Scientist: The target is an Fe-S oxidoreductase from Nitrospirota, and the stretch shown may be one domain of it: MLLDGYAVIDTGIDVAMRREEKQRGSTIACRQGCDVCCRQKDIPVYPHELVGIYWYASEQLGSGIREVVKQQLAGRQLGSPCPFLVDHACAIHPLRPASCRQFNVFTTPCAEGEDPYYSRRQDVLEPLEDYLDRAFAGVLTFYGVKDKADQARAVRTIRRQMLNLQSYDWSKLLAVMERPAAEHSVT
The binder is a nanobody, and this is the starting template: QVQLVESGGGLVQAGGSLRLSCAASGLLFMFLAVGWFRQAPGKEREFVAAIDPIGFTDYADSVKGRFTISRDNSKNTQYLQMNSLKPEDTAVYYCAAEDPFGGRRPSDWDYWGQGTQVTVSS

Folding the sequences together gives this model.
Amino acid sequence: MLLDGYAVIDTGIDVAMRREEKQRGSTIACRQGCDVCCRQKDIPVYPHELVGIYWYASEQLGSGIREVVKQQLAGRQLGSPCPFLVDHACAIHPLRPASCRQFNVFTTPCAEGEDPYYSRRQDVLEPLEDYLDRAFAGVLTFYGVKDKADQARAVRTIRRQMLNLQSYDWSKLLAVMERPAAEHSVT
Amino acid sequence: QVQLVESGGGLVQAGGSLRLSCAASGLLFMFLAVGWFRQAPGKEREFVAAIDPIGFTDYADSVKGRFTISRDNSKNTQYLQMNSLKPEDTAVYYCAAEDPFGGRRPSDWDYWGQGTQVTVSS
């Protein structure tokens, strides 16, 4: 299940954070309400993560947030913030992509318009890539791909076919969200 | 990027069964919605069945209870099991795919196979 894969990724992030906090003598600066990373032009997303985002946005959003997300999807232009950023928070937080989970900054919160990956790379957490690969393998098992060699090939393909959330064509999601909620379910 | 090839069509007597297969190219087939449409001569292409990446299925009322869509992601293949076939099921059957969800209209799908003929004799 996708949520089990995110638990593995979150575990790897916790391990990396504890190690680096000790070495640096400082702590993670990211906090609830920070939205600078949601305004970046490039937000990596993997193909299987799009499935989770579509499901959550179409089936799980409260009516008020759902309308805001629909308006943001409909009005997207080059340079728009992430369409799921609502009131300085991620509307799809339980299903946010691995890249959003793994991006963490030490010492000082991100400034308006800052991309710490370029402005202060030394303050950006180095994630443990083995945990990402383990998470992908678990997702593949859920989808019925159980052979280890097949999983290894599929993981390589998933990594190669990484997409940009900010430039992805969300028109089909918008079309689904414009329908009554009962019509989104399949029997 | 995605190519779809149908097989399993043919001639069958009313009340009989057929199983259609659709093989897809590409390792990420499992993250696509897949479905079947059909087109009888002189008619518009109509929705038959779909299965999304999460496993939810949708069927046209005319086939509900008789047809079953399924998928084997390890083989990049989907299937349509057609039971209790009727002469009105005679059509060219098309496999379709869409990222990550399709719909009931042909315009909701970007990827199509070439079609396979199913003929049900009375």
Residue numbers simply count along each chain as shown. Where does the binder sit?

Colleague: Mostly on target helices, over an apolar patch that includes V51, Y54, W55, L140, Y143 and I158, with the positively charged K172 towards one side. In the starting model, the binder's CDR1 places L28, M30 and F31 on the patch, CDR2 adds P53 and I54, and CDR3 brings P100 and F101, plus E98 and D110, which both form salt bridges with the target's K172. Everything here, structures and changes in binding alike, is a computational model's prediction, not a laboratory observation.

Scientist: Take CDR2 first. What's P to V at position 53 likely to do to binding?

Colleague: Likely diminish it, by the model's prediction, so the template stays as it is. The binder's P53 rests against the target's V51. V53 is also apolar, but the model can't settle where it goes. One inference is that proline's rigidity helps this loop hold its shape, which valine can't replace.

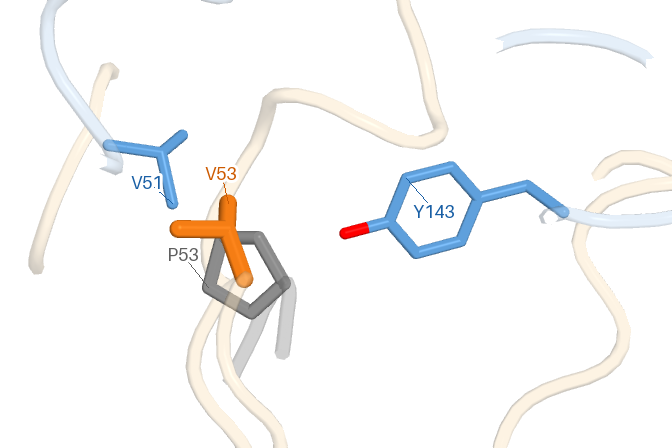
P53V on the binder, with the old side chain in gray, the new one in orange, and the target's V51 and Y143 in blue. Only one of the repeated predictions is pictured each time, with dashes for its possible hydrogen bonds; the text follows the consensus of the predictions, so the two can differ.

Scientist: Now CDR3. Good or bad for binding: P to I at position 100?

Colleague: Neither good nor bad; predicted binding is about the same, and the template keeps P100. That proline lies against V51 and Y54 of the target. I100 keeps both contacts and adds L50, while the binder's L27 picks up R153. Isoleucine is apolar too, which probably explains why it is tolerated, though the extra contacts bring no predicted gain.

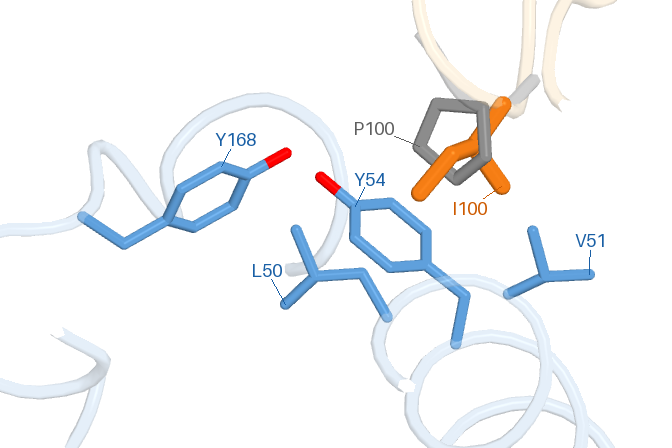
P100I on the binder, with the target's L50, V51, Y54 and Y168.

Scientist: True or false: compared with the template, D to E at position 52 changes binding to the target very little.

Colleague: True, as far as the model can tell, and D52 stays. This CDR2 residue only grazes the target's V186, and E52 has no lasting contact at all. Elsewhere, the binder's F56 lets go of V186, while the backbone of D108 gains a hydrogen bond to K172. The mutation keeps the negative charge at a spot that seems to do little at the interface, so a small effect is plausible.

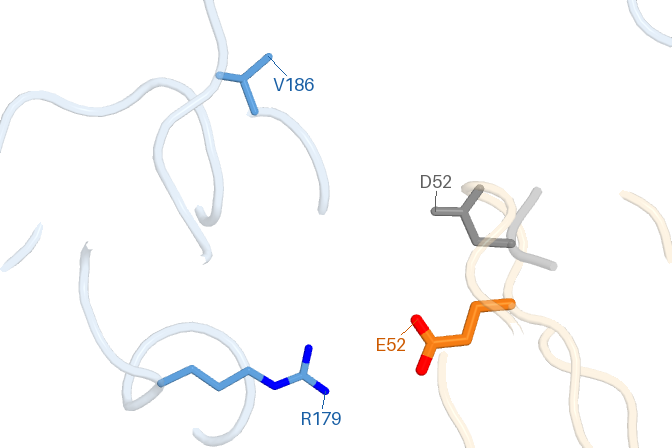
D52E on the binder, with the target's R179 and V186.

Scientist: Would L to F at position 28 likely compromise the hold of the binder on the target?

Colleague: Yes, the model expects a weaker hold, so L28 remains. In CDR1, L28 nestles against the target's P47, T157 and I158. Phenylalanine is apolar as well, but bulkier, and the model finds no dependable position for it. Perhaps the space here suits leucine and not a larger ring.

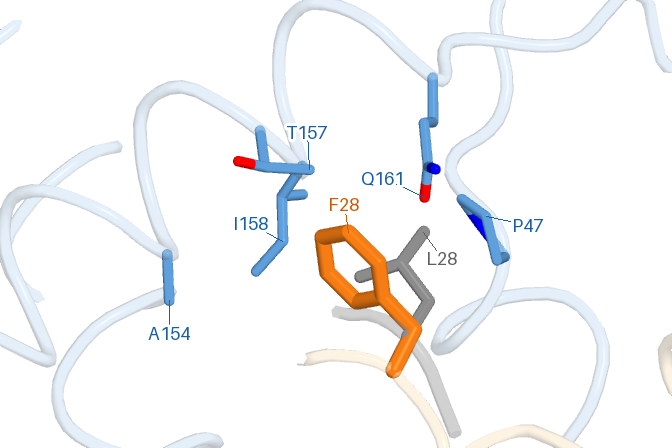
L28F on the binder, with the target's P47, A154, T157, I158 and Q161.

Scientist: Does F to L at position 31 compromise binding relative to the template?

Colleague: Yes, it is predicted to compromise it, and the template is unchanged. F31, also in CDR1, touches four target residues: P47, H48, Y143 and I158. L31 stays apolar but loses the aromatic ring, and its placement is uncertain. The likely lesson is that grease alone isn't enough here, and that the flat ring matters.

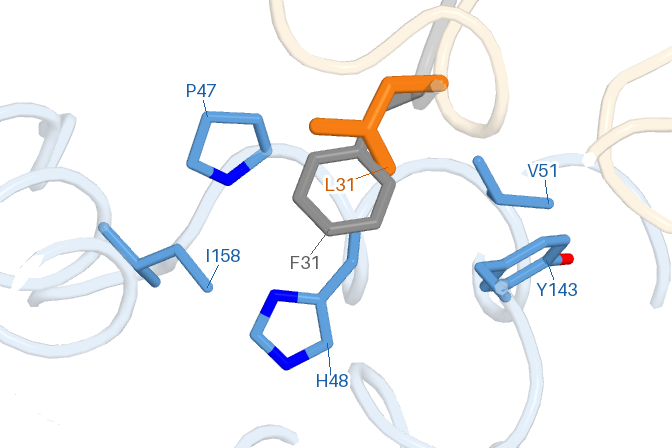
F31L on the binder, with the target's P47, H48, V51, Y143 and I158.

Scientist: What's D to T at position 99 likely to do to binding?

Colleague: Likely diminish it, in the model's estimate; D99 is kept. The contacts only partly explain this, because D99 in CDR3 makes no more than slight contact with the target's Y54 and Y168. T99 has no reliable position. Threonine is still polar but has no charge, so losing the negative charge may be what hurts.

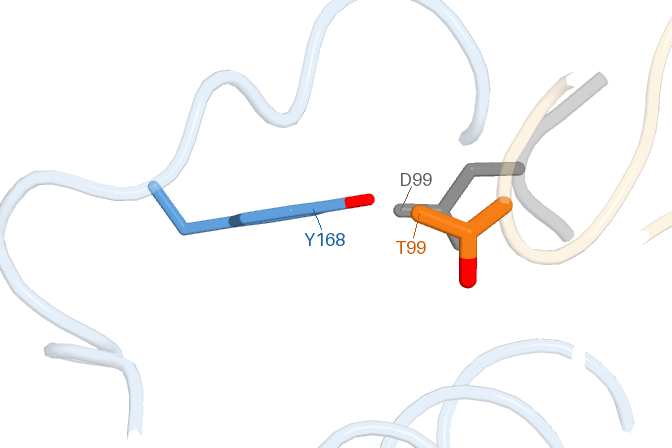
D99T on the binder, with the target's Y168.

Scientist: Back to CDR1. Good or bad for binding: F to N at position 31?

Colleague: Bad, according to the prediction, so F31 stays. The ring that sits among P47, H48, Y143 and I158 gives way to a small polar side chain with no clear resting place. Asparagine offers neither the aromatic ring nor the apolar surface, which probably suits this greasy part of the target poorly.

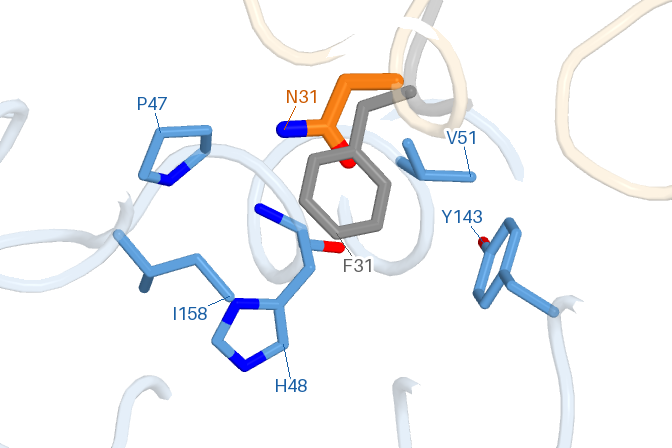
F31N on the binder, laid onto the earlier design's pose, with the target's P47, H48, V51, Y143 and I158.

Scientist: Here's a double variant. True or false: compared with the template, M to V at position 30 with F to K at position 56 changes binding to the target very little.

Colleague: False; predicted binding deteriorates, and neither mutation is carried forward. M30 in CDR1 lies on L140, Y143 and V145 of the target, while F56 in CDR2 touches V186. The model places neither V30 nor K56 with confidence. Valine is shorter than methionine and may reach less of that surface, and lysine swaps an aromatic ring for a charge. The pair can't tell us which change costs more.

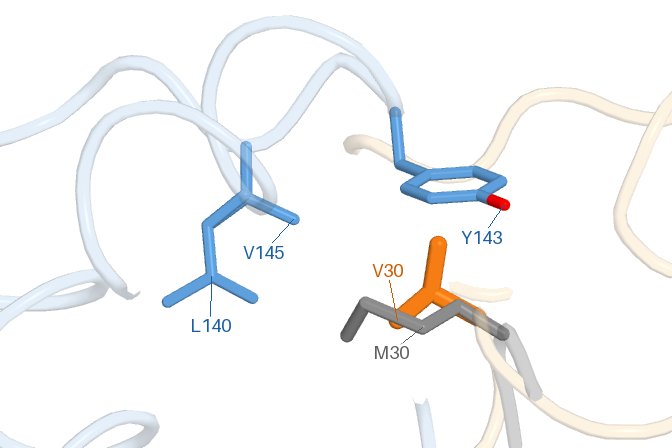
M30V on the binder, with the target's L140, Y143 and V145.

Scientist: Would M to L at position 30 together with F to I at position 101 likely compromise the hold of the binder on the target?

Colleague: Yes, the hold is predicted to weaken, so M30 and F101 both stay. M30 covers L140, Y143 and V145, and F101 in CDR3 meets the target's Y54. The replacements are apolar, yet neither finds a trustworthy position. Losing the ring at 101 could matter beside a tyrosine, but with two mutations made together that remains a guess.

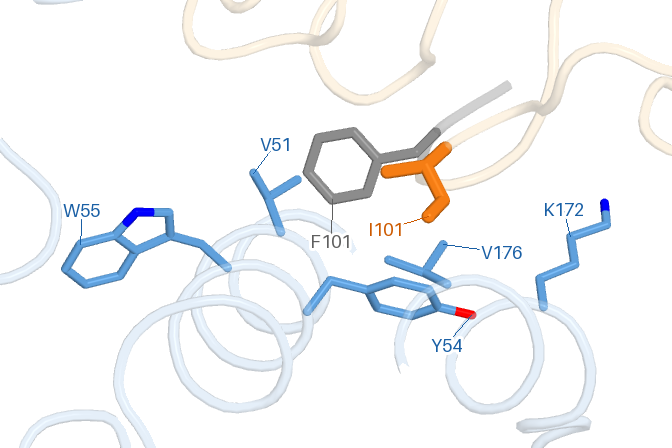
F101I on the binder, with the target's V51, Y54, W55, K172 and V176.

Scientist: Does I to F at position 54 with D to Y at position 110 compromise binding relative to the template?

Colleague: No, it's a predicted improvement, and both mutations enter the template. F54 in CDR2 stays on the target's V51 and W55, as I54 did, and offers them a larger, aromatic surface. In CDR3, D110 gives up its salt bridge with K172, and Y110 has no lasting contact. Meanwhile S74 forms a hydrogen bond to the backbone of the target's G144, D99 reaches Y168 and F101 reaches V176. The broader ring at 54 is a reasonable explanation, but the pair doesn't show which mutation helps.

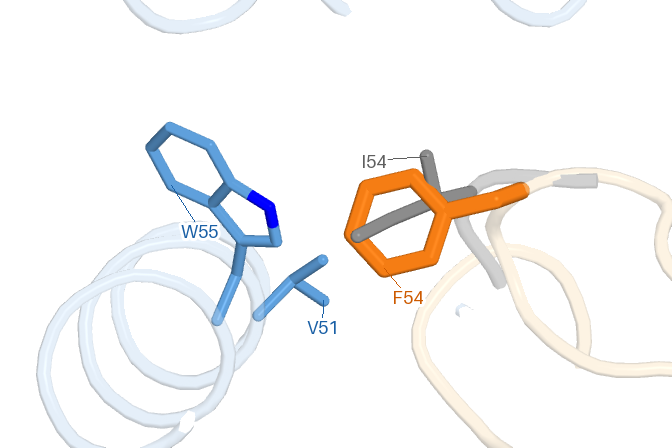
I54F on the binder, with the target's V51 and W55.

Scientist: With F54 and Y110 now in the template, what's P to L at position 53 likely to do to binding?

Colleague: Likely diminish it, the model suggests; P53 stays. L53 still touches the target's V51, so that contact isn't what is lost. Instead, three contacts elsewhere go: M30 with V145, S74 with the backbone of G144, and E98 with K172. As with valine, the flexible side chain may not hold the loop the way rigid proline does.

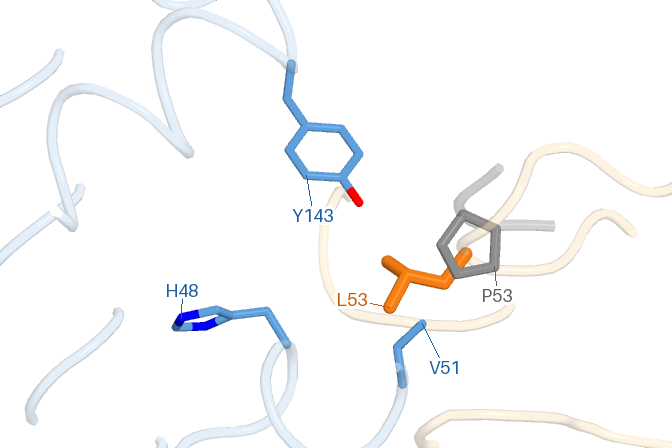
P53L on the binder, with the target's H48, V51 and Y143.

Scientist: Good or bad for binding: F to Y at position 31 with G to K at position 102?

Colleague: Bad, and by a large margin in the prediction; the template keeps F31 and G102. F31 now touches P47, H48, V139, Y143 and I158, while G102 in CDR3 just brushes the target's K172. Neither new side chain is placed with confidence. Tyrosine keeps the ring but adds a polar hydroxyl in apolar surroundings, and K102 brings a positive charge near another one. Either could do the damage, and the variant doesn't separate them.

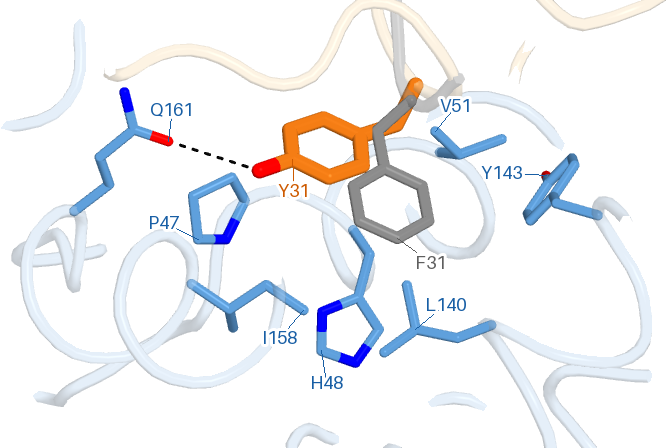
F31Y on the binder, with the target's P47, H48, V51, L140, Y143, I158 and Q161.

Scientist: True or false: compared with the template, E to D at position 98 changes binding to the target very little.

Colleague: False; predicted binding improves, and D98 joins the template. In CDR3, E98 lies against the target's K172, and D98 forms a salt bridge with it. F101 also gains contact with K172, though D99 loses Y168. Both residues are negative, so charge alone doesn't separate them. The shorter side chain may simply suit the spacing better.

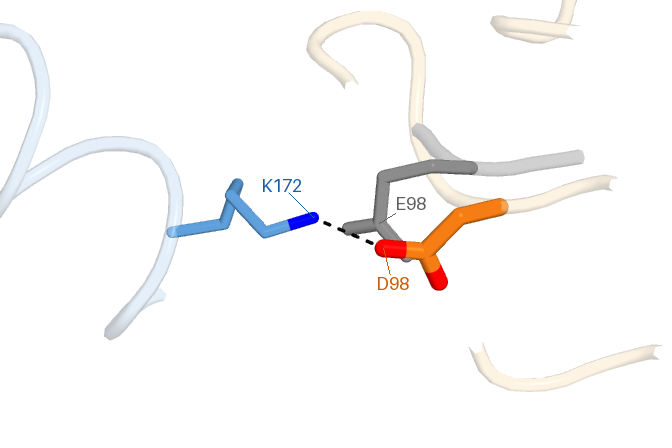
E98D on the binder, with the target's K172.

Scientist: P to V at position 53 can be asked again on this newer template. Would it likely compromise the hold of the binder on the target?

Colleague: Yes, the model again expects a weaker hold, and P53 stays. This time V53 is placed, and it keeps the contact with the target's V51. What disappears is at F101, which loses both its backbone hydrogen bond to K172 and its side-chain contact there. Touching V51 is evidently not enough, which again fits a role for proline's rigidity.

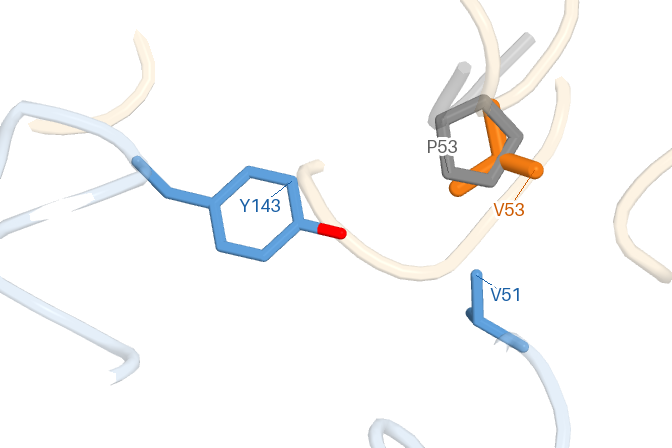
P53V on the newer template, with the target's V51 and Y143.

Scientist: Does P to S at position 100 compromise binding relative to the template?

Colleague: Yes, severely, by the model's reckoning, so P100 stays. The proline now covers L50, V51 and Y54 of the target. Serine is small and polar, and the model has no firm position for it. It probably can't replace the apolar contact that isoleucine preserved.

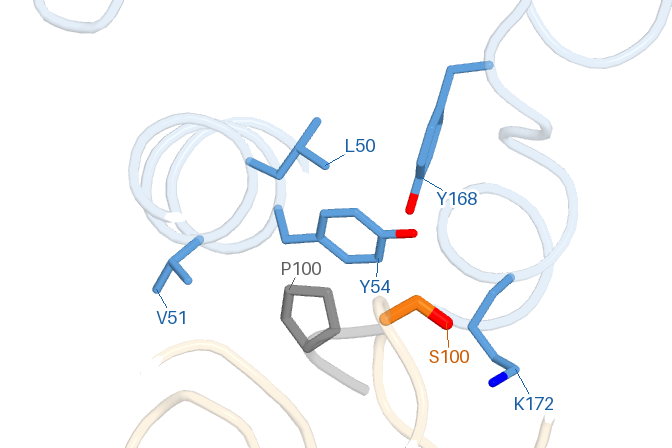
P100S on the binder, laid onto the earlier design's pose, with the target's L50, V51, Y54, Y168 and K172.

Scientist: What's G to Q at position 26 together with P to T at position 100 likely to do to binding?

Colleague: Likely diminish it, with a large predicted loss; neither mutation is kept. In CDR1, the backbone of G26 hydrogen-bonds to the target's Q161, and P100 covers L50, V51 and Y54. Neither Q26 nor T100 gets a confident position. Threonine's polar group may sit badly on that apolar surface, as serine's may, but the bulkier residue at 26 could share the blame.

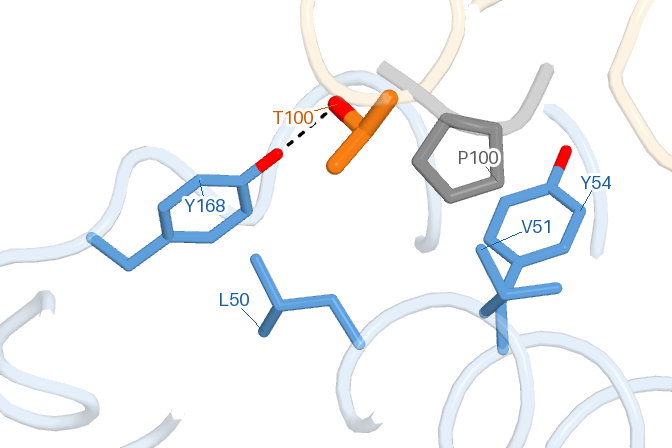
P100T on the binder, with the target's L50, V51, Y54 and Y168.

Scientist: Good or bad for binding: W to Y at position 109?

Colleague: Good, in the model's view, and Y109 enters the template. The contacts don't explain it: neither W109 nor Y109, in CDR3, has a lasting contact with the target. An indirect effect through the shape of the loop is possible, but nothing here demonstrates it.

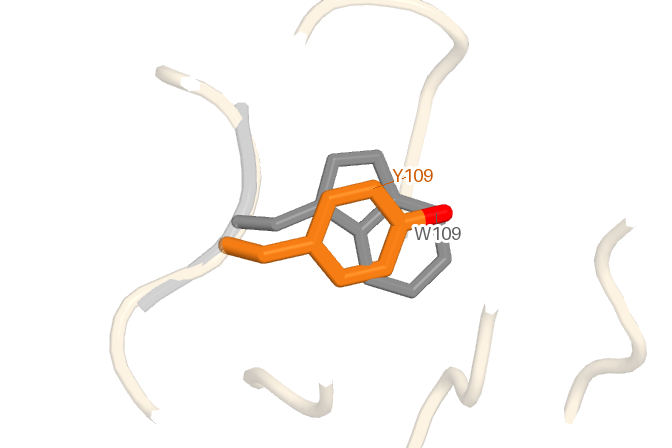
W109Y on the binder, where no target residue is close enough to be drawn.

Scientist: Which sequence does that leave as the best?

Colleague: The template with I54F, D110Y, E98D and W109Y. Its predicted binding is far better than the starting design's, though the modelled interface is only moderately confident. The full sequence is: QVQLVESGGGLVQAGGSLRLSCAASGLLFMFLAVGWFRQAPGKEREFVAAIDPFGFTDYADSVKGRFTISRDNSKNTQYLQMNSLKPEDTAVYYCAADDPFGGRRPSDYYYWGQGTQVTVSS

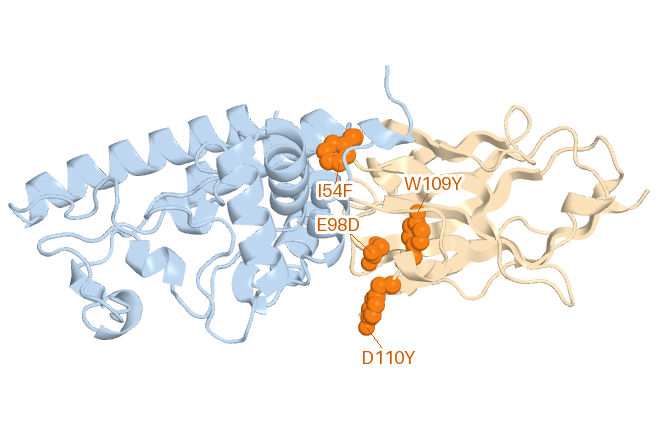
The whole final complex, with the target in pale blue, the binder in pale orange, and the side chains that differ from the start as orange spheres.

Scientist: So what does this target want from a binder?

Colleague: The predictions favor an apolar, partly aromatic surface over the helices, with negative charge facing K172. In CDR1, keep phenylalanine at 31: leucine and asparagine both look worse, and so does tyrosine, though only alongside G102K. Leucine suits 28 better than phenylalanine does. Methionine looks best at 30, but both alternatives were paired with other mutations.

In CDR2, proline at 53 is favored over valine and leucine, even when they still reach V51. An aromatic at 54 is promising over V51 and W55, with its credit shared with D110Y.

In CDR3, position 100 needs an apolar side chain: proline and isoleucine look equal, serine looks far worse, and so does threonine, though only alongside G26Q. Aspartate at 98 is favored opposite K172, and aspartate at 99 over threonine. Be wary of polar side chains on the apolar patch and, more tentatively, of added positive charge near K172. Tyrosine at 109 is worth keeping, even though its benefit is unexplained.